Scientist: The target is the sulfur carrier protein TusA: MTDFTPDAILDATGLNCPEPVMMLHQHVRNLAAGGLLKVIATDPSTRRDIPKFCNFLGHELLQQQEDAGTFLYWIRKKAD

The starting nanobody, numbered sequentially along its chain, is: QVQLQESGGGLVQAGGSLRLSCTTSGFSISGYSLSWFRQAPGEEREFVGAINARGTVTDYADSVKGRFTISRDNAKNTFYLQMNSLKTEDTAVYYCAAVRDLGIIYRNAEYYDYWGQGTQVTVSS

Folding the sequences together gives this model.
């Protein structure tokens, strides 16, 4: 079915803990409030680490999916 | 000085194909996310598609999905927009754009630092 249309897409494939969350932190900072970021990762630890990041900082994890060793996350930056 | 130059525009019949090129000078494209935008008369500049620096992620506007393909050739310092099944609605000035970022692509023009001057694409019925 139709997915959320992102404002930006972050490629974190091939990266391992802690790098995917570090990149996520940096790039979420650059988005406008309410901006939608799609993250593509391959490290299974992101299944725990990205939801923790969103919860800790107040961002909304709208959806997460797994497709053949690839992990997808849609994150909305919190409102200011 | 960094320069981007589009080429390959022109007049084409609906249903036809055209390949645009964007050649860069003053930098290597290998460290850059690259995008195509277009602007029809009286309209705002519209996102067409983007490819990240690694070439692993592409994204396209819904209006062009399945018809347009972005590619890059780092050895030639050039990236391309292959446009198939062209429609009269695709008539616009097409711009290439670049930003230094290894892992992300953006749909909003404001994130791109370097721009070409544009090439006209006209699709006749």
């Amino acid at each position: 079915m139709t997915d959320f249309t992102p404002d930006a897409i972050l490629d974190a494939t091939g990266l391992n803990c802690p790098e995917p969350v570090m990149m996520l932190h940096q790039h979420v900072r650059n988005l406008a409030a309410g901006g939608l970021l799609k993250v593509i990762a391959t490290d299974p630890s992101t299944r725990r680490d990205i939801p923790k990041f969103c919860n800790f900082l107040g961002h909304e994890l709208l959806q997460q999916q797994e497709d053949a060793g690839t992990f997808l996350y849609w994150i909305r930056k919190k409102a200011d | 000085q960094v320069q981007l130059q589009e080429s390959g525009g022109g007049l084409v019949q609906a249903g036809g194909s055209l390949r645009l090129s964007c050649t860069t000078s003053g930098f290597s494209i290998s460290g850059y996310s690259l995008s195509w935008f277009r602007q029809a008369p009286g309209e705002e500049r519209e996102f067409v598609g983007a490819i990240n620096a690694r070439g692993t992620v592409t994204d396209y506007a819904d209006s062009v999905k399945g018809r347009f393909t972005i590619s890059r050739d780092n050895a030639k310092n050039t990236f391309y927009l292959q446009m198939n099944s062209l429609k009269t609605e695709d008539t616009a000035v097409y711009y290439c754009a670049a930003v230094r970022d290894l892992g992300i692509i953006y749909r909003n023009a404001e994130y791109y630092d370097y721009w070409g001057q544009g090439t006209q694409v006209t699709v006749s019925s």

Colleague: Nothing here is measured in a lab; structures and outcomes alike are computed predictions.

Scientist: Claim: the binder's G103Y, I105Y variant binds better than the starting design. Agree or disagree?

Colleague: Disagree; it's predicted to be about equal. Both CDR3 positions keep their backbone hydrogen bonds, 103 with target D11 and 105 with target I9. Y103 adds packing against target L15 and M23, but binder V57 and D59 lose touch with I9, so gains and losses may cancel. The starting design remains the best design so far.

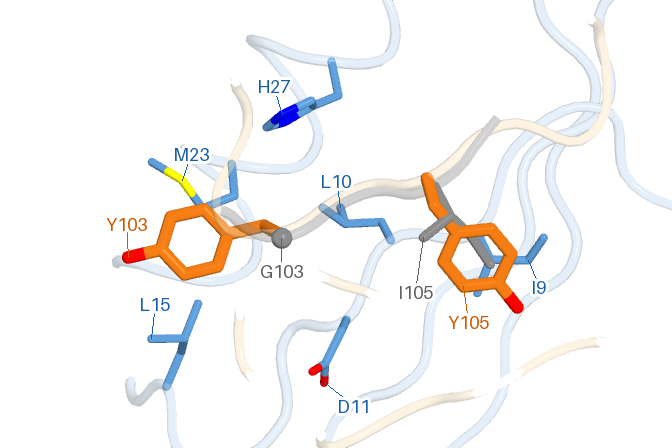
G103Y and I105Y near target I9, D11, L15 and M23, with old side chains gray, new ones orange and target residues blue. Dashes in these pictures mark polar contacts in a single prediction; the text counts only contacts that most of the models share.

Scientist: Is binding preserved with R54L and D101T?

Colleague: Yes, essentially preserved in the prediction. In CDR2, leucine gives up R54's salt bridge to target D11 and hydrogen bond to the T13 backbone. In CDR3, T101 only grazes target H27, which D101 hydrogen-bonds. Those bonds seem dispensable here, but neither mutation is kept.

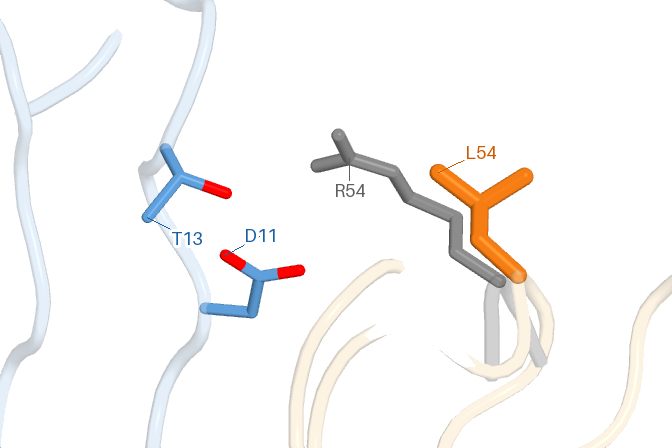
R54L beside target D11 and T13.

Scientist: How do G103P and Y106L change affinity?

Colleague: They're predicted to lower it sharply, and no reliable pose emerges. Proline lacks an amide hydrogen and restricts the backbone, which could disrupt position 103's pairing with target D11. However, Y106, which rests against target A8, changes too.

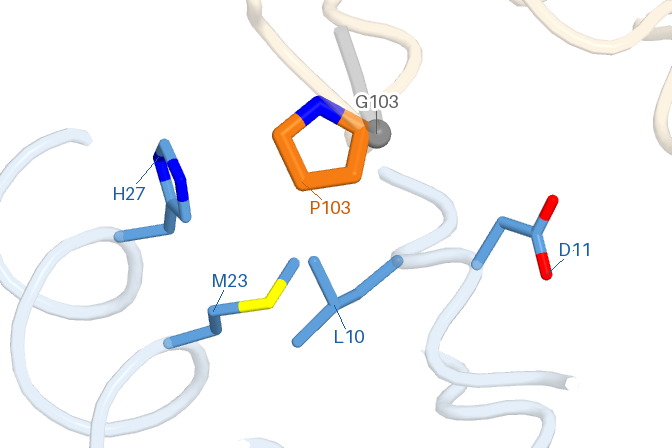
G103P near target L10, D11, M23 and H27.

Scientist: If we swap in G103K and I105M, does the binder hold on any differently?

Colleague: Yes, its predicted hold weakens. Both backbone bonds survive, and methionine still lies against target I9. Lysine adds no contact, while binder V57 loses I9. The loop may be accommodating two flexible side chains for no return.

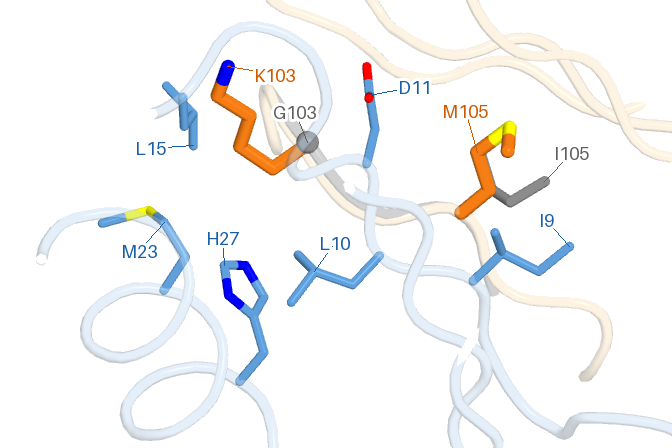
G103K and I105M near target I9 and D11.

Scientist: I'm thinking about T56S with D113K. Worth it?

Colleague: Not for binding; no change is expected. Serine retains the hydroxyl and the hydrogen bond from CDR2 to target D11, though binder V57 slips off target I9. Position 113 in CDR3 has no steady target contact with either charge.

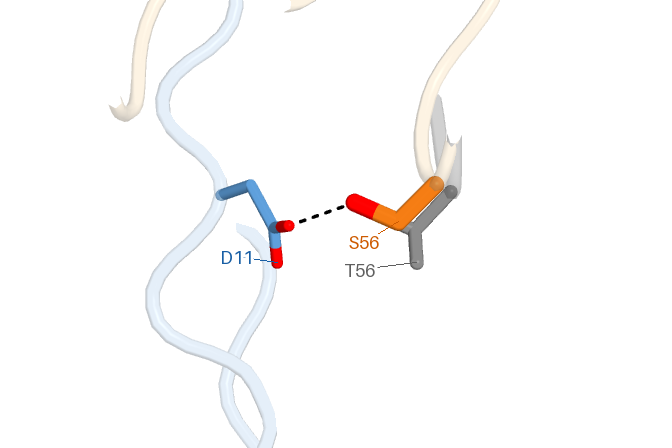
T56S beside target D11.

Scientist: Say whether I105F with Y106N raises binding.

Colleague: It doesn't; predicted binding falls. The new residues still meet target I9 and A8, respectively. Binder R107 shifts its packing from target T5 to D7, and binder Y111 gains target N30. Losing the ring at 106 may matter, but this trial can't separate the mutations.

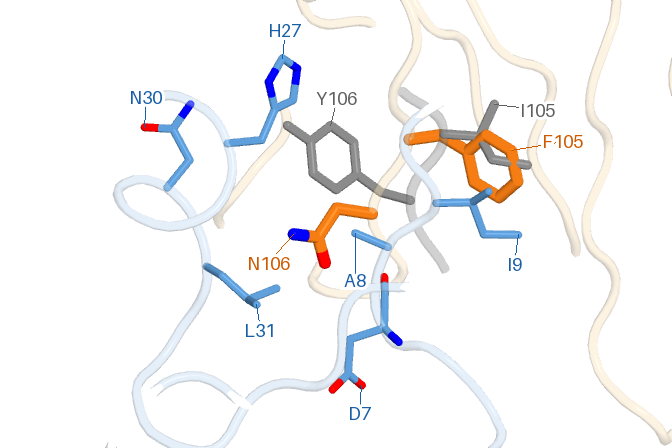
I105F and Y106N near target D7, A8 and I9.

Scientist: Claim: N52H with V57A beats the best design so far. Agree or disagree?

Colleague: Disagree; it's predicted to bind worse. H52 trades asparagine's hydrogen bond to target D11 for one to the I9 backbone, and touches both residues. Alanine keeps only D11 of valine's contacts with target I9, D11 and I40. Either the lost bond or the thinner hydrophobic cover from CDR2 could be responsible.

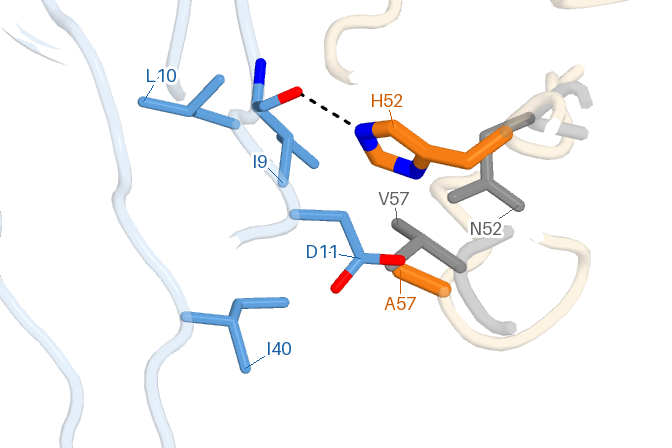
V57A and N52H near target I9, D11 and I40.

Scientist: Is binding preserved with Y106L alone?

Colleague: No, it's predicted to be reduced. Leucine still reaches target A8, but neighboring binder R107 no longer rests on target T5. The tyrosine may help position this stretch of CDR3 along the target's N-terminal segment.

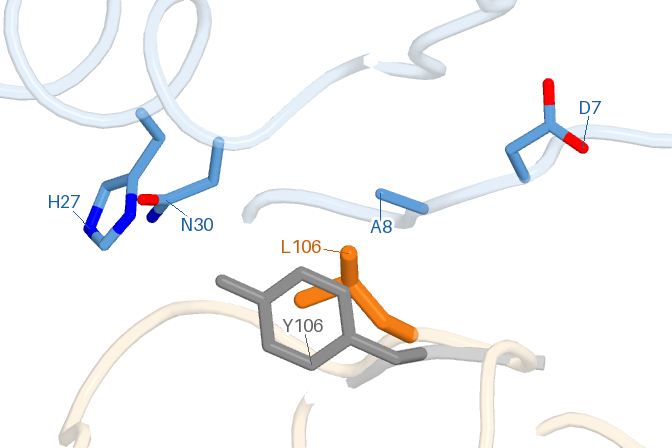
Y106L near target D7, A8, H27 and N30.

Scientist: What do R54Q and D101Y do to affinity?

Colleague: They're expected to lower it. Glutamine loses arginine's bonds to target D11 and T13, and Y101 merely brushes the target helix at H27 and N30. Similar losses are tolerated with R54L and D101T, but here binder N52 also loses its bond to D11, which may be the difference.

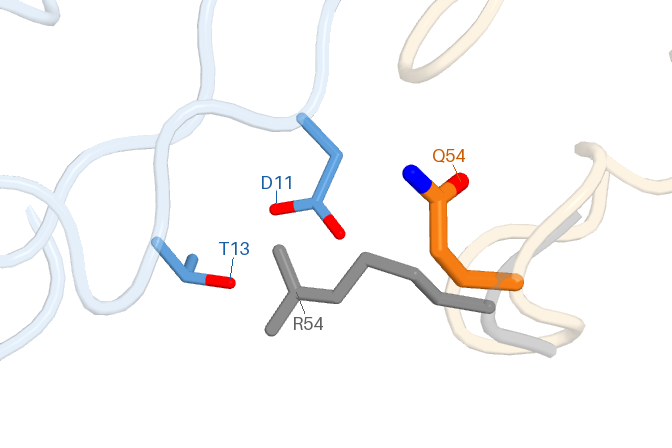
R54Q beside target D11 and T13.

Scientist: With D101Y and I105V swapped in, does the binder's grip change?

Colleague: Yes, the modelled grip loosens. Y101 lies against target H27 and hydrogen-bonds to N30 instead, while V105 keeps both the backbone bond and the packing with target I9. These contacts don't readily explain the drop.

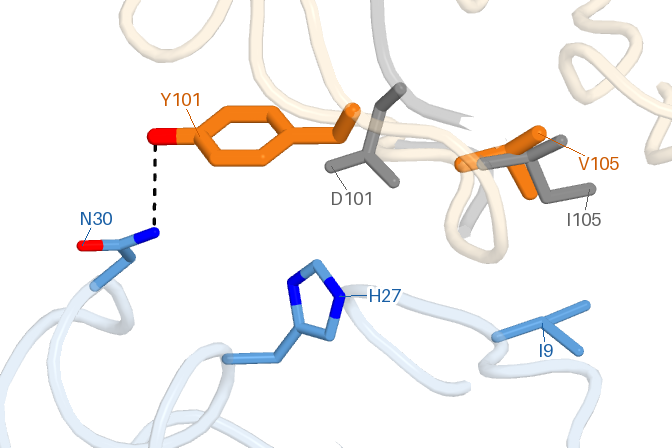
I105V and D101Y near target I9, H27 and N30.

Scientist: Would R54K with I105W be worth it?

Colleague: Probably not; binding is predicted to fall steeply, leaving no trustworthy pose. Lysine may not reproduce arginine's bonds to target D11 and T13, but even leucine can be tolerated at 54. That casts suspicion on tryptophan's bulk beside target I9, without isolating it.

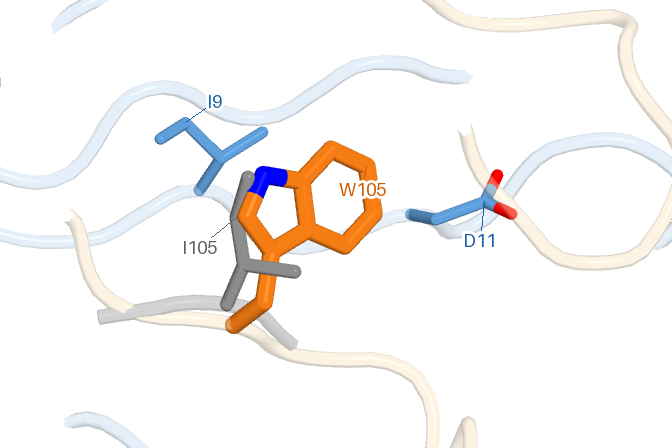
I105W near target I9 and D11.

Scientist: Tell me whether D59G with I104V raises binding.

Colleague: It doesn't; computed binding is far lower, and the pose is uncertain. In the starting design, D59 in CDR2 touches target I9, and I104 sits between the target's strand (A8, L10) and helix (H27). Valine might underfill that space, or glycine might loosen CDR2.

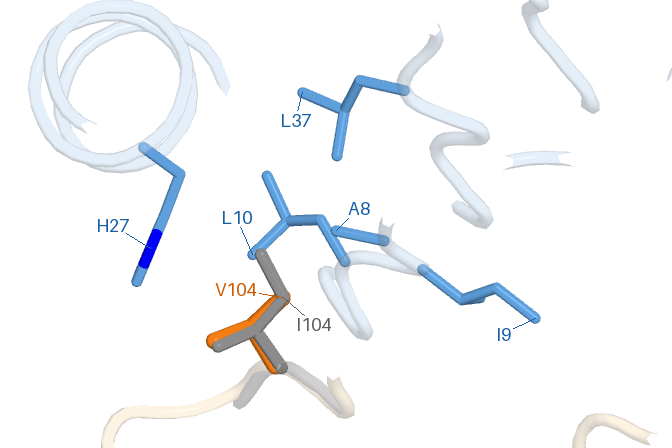
I104V among target A8, L10, H27 and L37.

Scientist: Claim: I105N with Y111L makes a better binder. Agree or disagree?

Colleague: Disagree; it's predicted to be far worse, with no dependable pose. Polar asparagine is plausibly a poor substitute for isoleucine against hydrophobic target I9. Replacing Y111 in CDR3, which only skims target N30, L31 and A32, could also contribute.

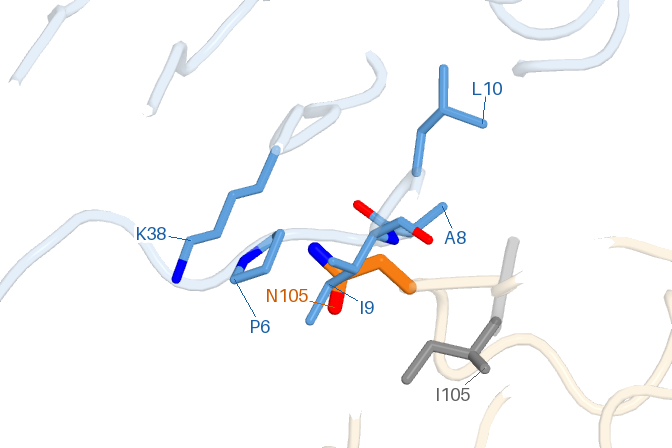
I105N, laid onto the earlier design's pose, near target A8, I9 and L10.

Scientist: Is binding preserved with V57N and I105Y?

Colleague: No, it's predicted to decline, and the new contacts can't be placed with confidence. Y105 is tolerated alongside G103Y, so the likelier problem is a polar amide where valine covers target I9 and I40. The starting design is still the best design so far.

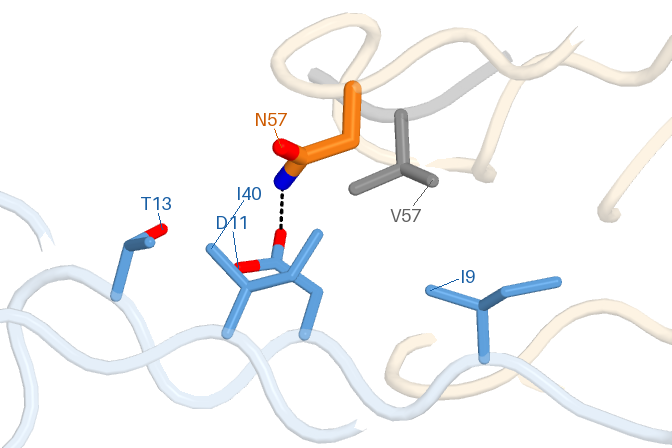
V57N near target I9, D11 and I40.

Scientist: How do D101G and N108R change affinity?

Colleague: They're predicted to raise it. Glycine gives up the hydrogen bond to target H27. In CDR3, N108 has no steady contact, whereas R108 reaches target loop residue D7, and binder R107 gains target P6. The added loop contacts may outweigh the lost bond. Both mutations carry forward.

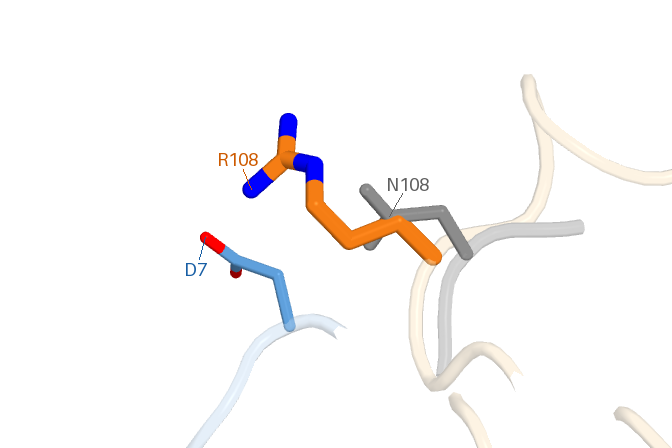
N108R beside target D7.

Scientist: If we now swap in G103R and R108G, does it hold on differently?

Colleague: Yes, it's predicted to hold on better. R103 keeps glycine's backbone pairing with target D11 and adds a salt bridge to it, hydrogen bonds to the D11 and T13 backbones, and packing against D11, L15 and M23. G108 scarcely reaches target D7, and binder R107 loses target P6. Arginine's long stem and charged tip plausibly suit this partly hydrophobic, partly acidic patch, though neither mutation is tested alone. Both are kept.

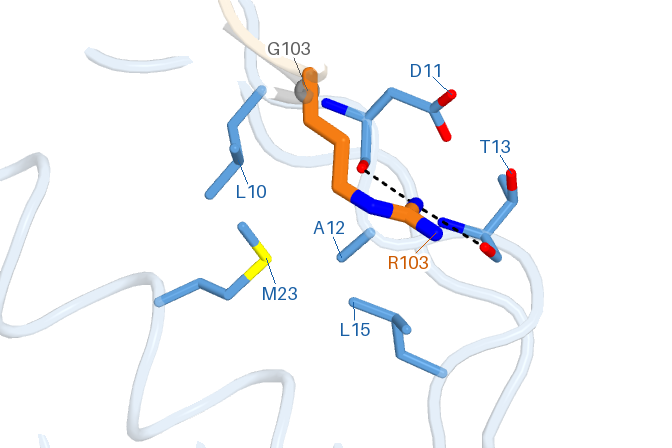
G103R near target D11, T13, L15 and M23.

Scientist: I'm thinking about G101D. Worth it?

Colleague: Probably, yes; a gain in binding is predicted. Glycine makes no steady contact, while the restored aspartate hydrogen-bonds to target H27 and rests against it. This single mutation earns the credit, and suggests that the earlier pair succeeds despite D101G. This becomes the best design so far.

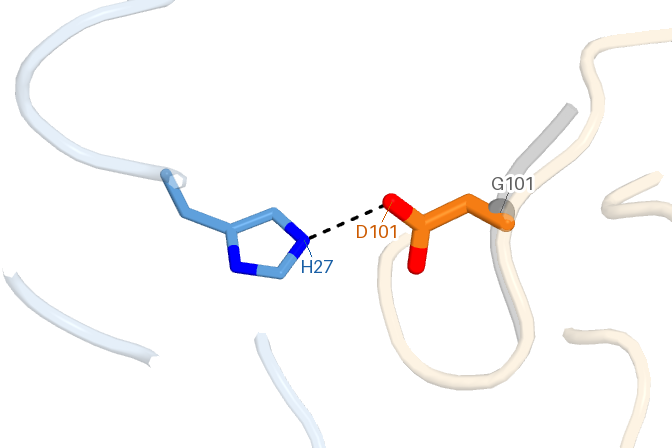
G101D beside target H27.

Scientist: Say whether N52R raises binding.

Colleague: It doesn't; it greatly lowers predicted binding. Arginine replaces asparagine's hydrogen bond to target D11 with a salt bridge, but binder T56 loses its own bond to D11, and binder V57 and I105 stop packing against target I9. With binder R54 and R103 already there, another arginine probably crowds the site.

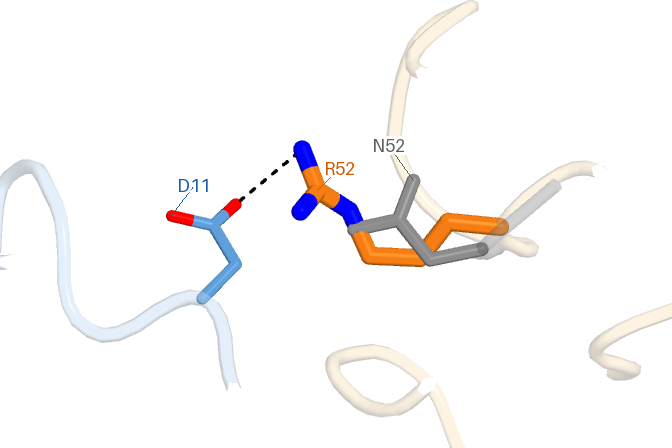
N52R beside target D11.

Scientist: Claim: R54L with Y106L beats the best design so far. Agree or disagree?

Colleague: Disagree; it's predicted to bind worse. L54 loses the bonds to target D11 and T13, and L106 has only glancing contact with target D7, A8 and L31, where tyrosine sits against A8. That fits the cost of Y106L alone, though R54L may contribute.

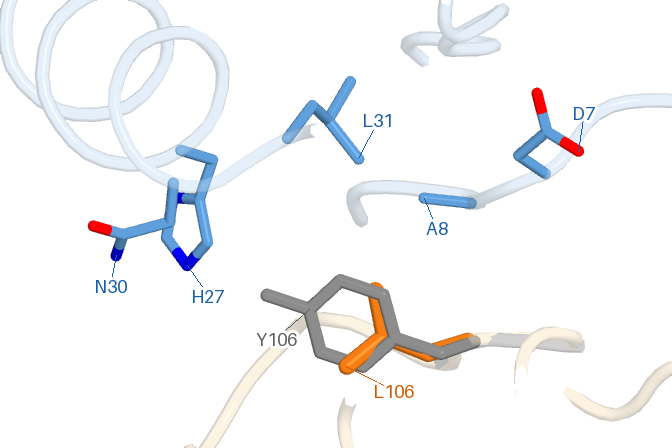
Y106L near target D7, A8 and L31.

Scientist: Which design is best overall?

Colleague: The one carrying G103R and N108G relative to the start, with D101 restored. It has a confidently modelled interface and is predicted to bind far better than the starting design: QVQLQESGGGLVQAGGSLRLSCTTSGFSISGYSLSWFRQAPGEEREFVGAINARGTVTDYADSVKGRFTISRDNAKNTFYLQMNSLKTEDTAVYYCAAVRDLRIIYRGAEYYDYWGQGTQVTVSS

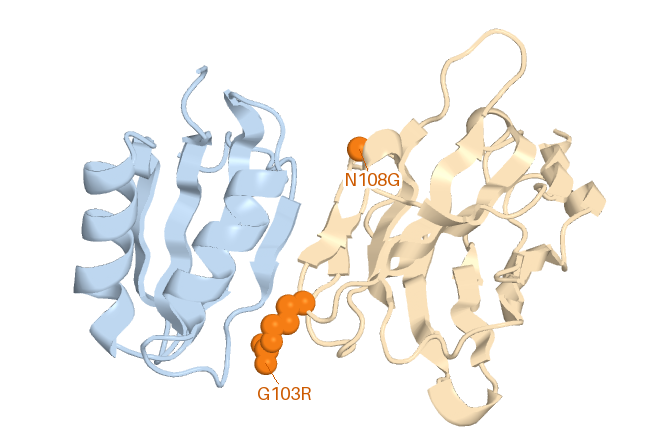
The final complex, with the target pale blue, the binder pale orange and side chains that differ from the start as orange spheres.

Scientist: So what does this target want from a binder?

Colleague: The predictions favor a CDR3 running along the target's strand and preceding loop, with the backbones of binder 103, 105 and 107 bonded to target D11, I9 and D7. Around target D11, they favor arginine at 103 and compact hydrogen-bonding residues in CDR2: asparagine at 52 and threonine or serine at 56. Binder R54 also engages D11 but appears more replaceable.

They also favor hydrophobic packing from binder V57, I104 and I105, tyrosine at 106, and aspartate at 101 facing target H27. The clearest things to avoid are arginine at 52, leucine at 106 and glycine at 101. Paired mutations warn, less certainly, against proline at 103, smaller or polar residues at 57, trimming 59 or 104, and tryptophan or asparagine at 105.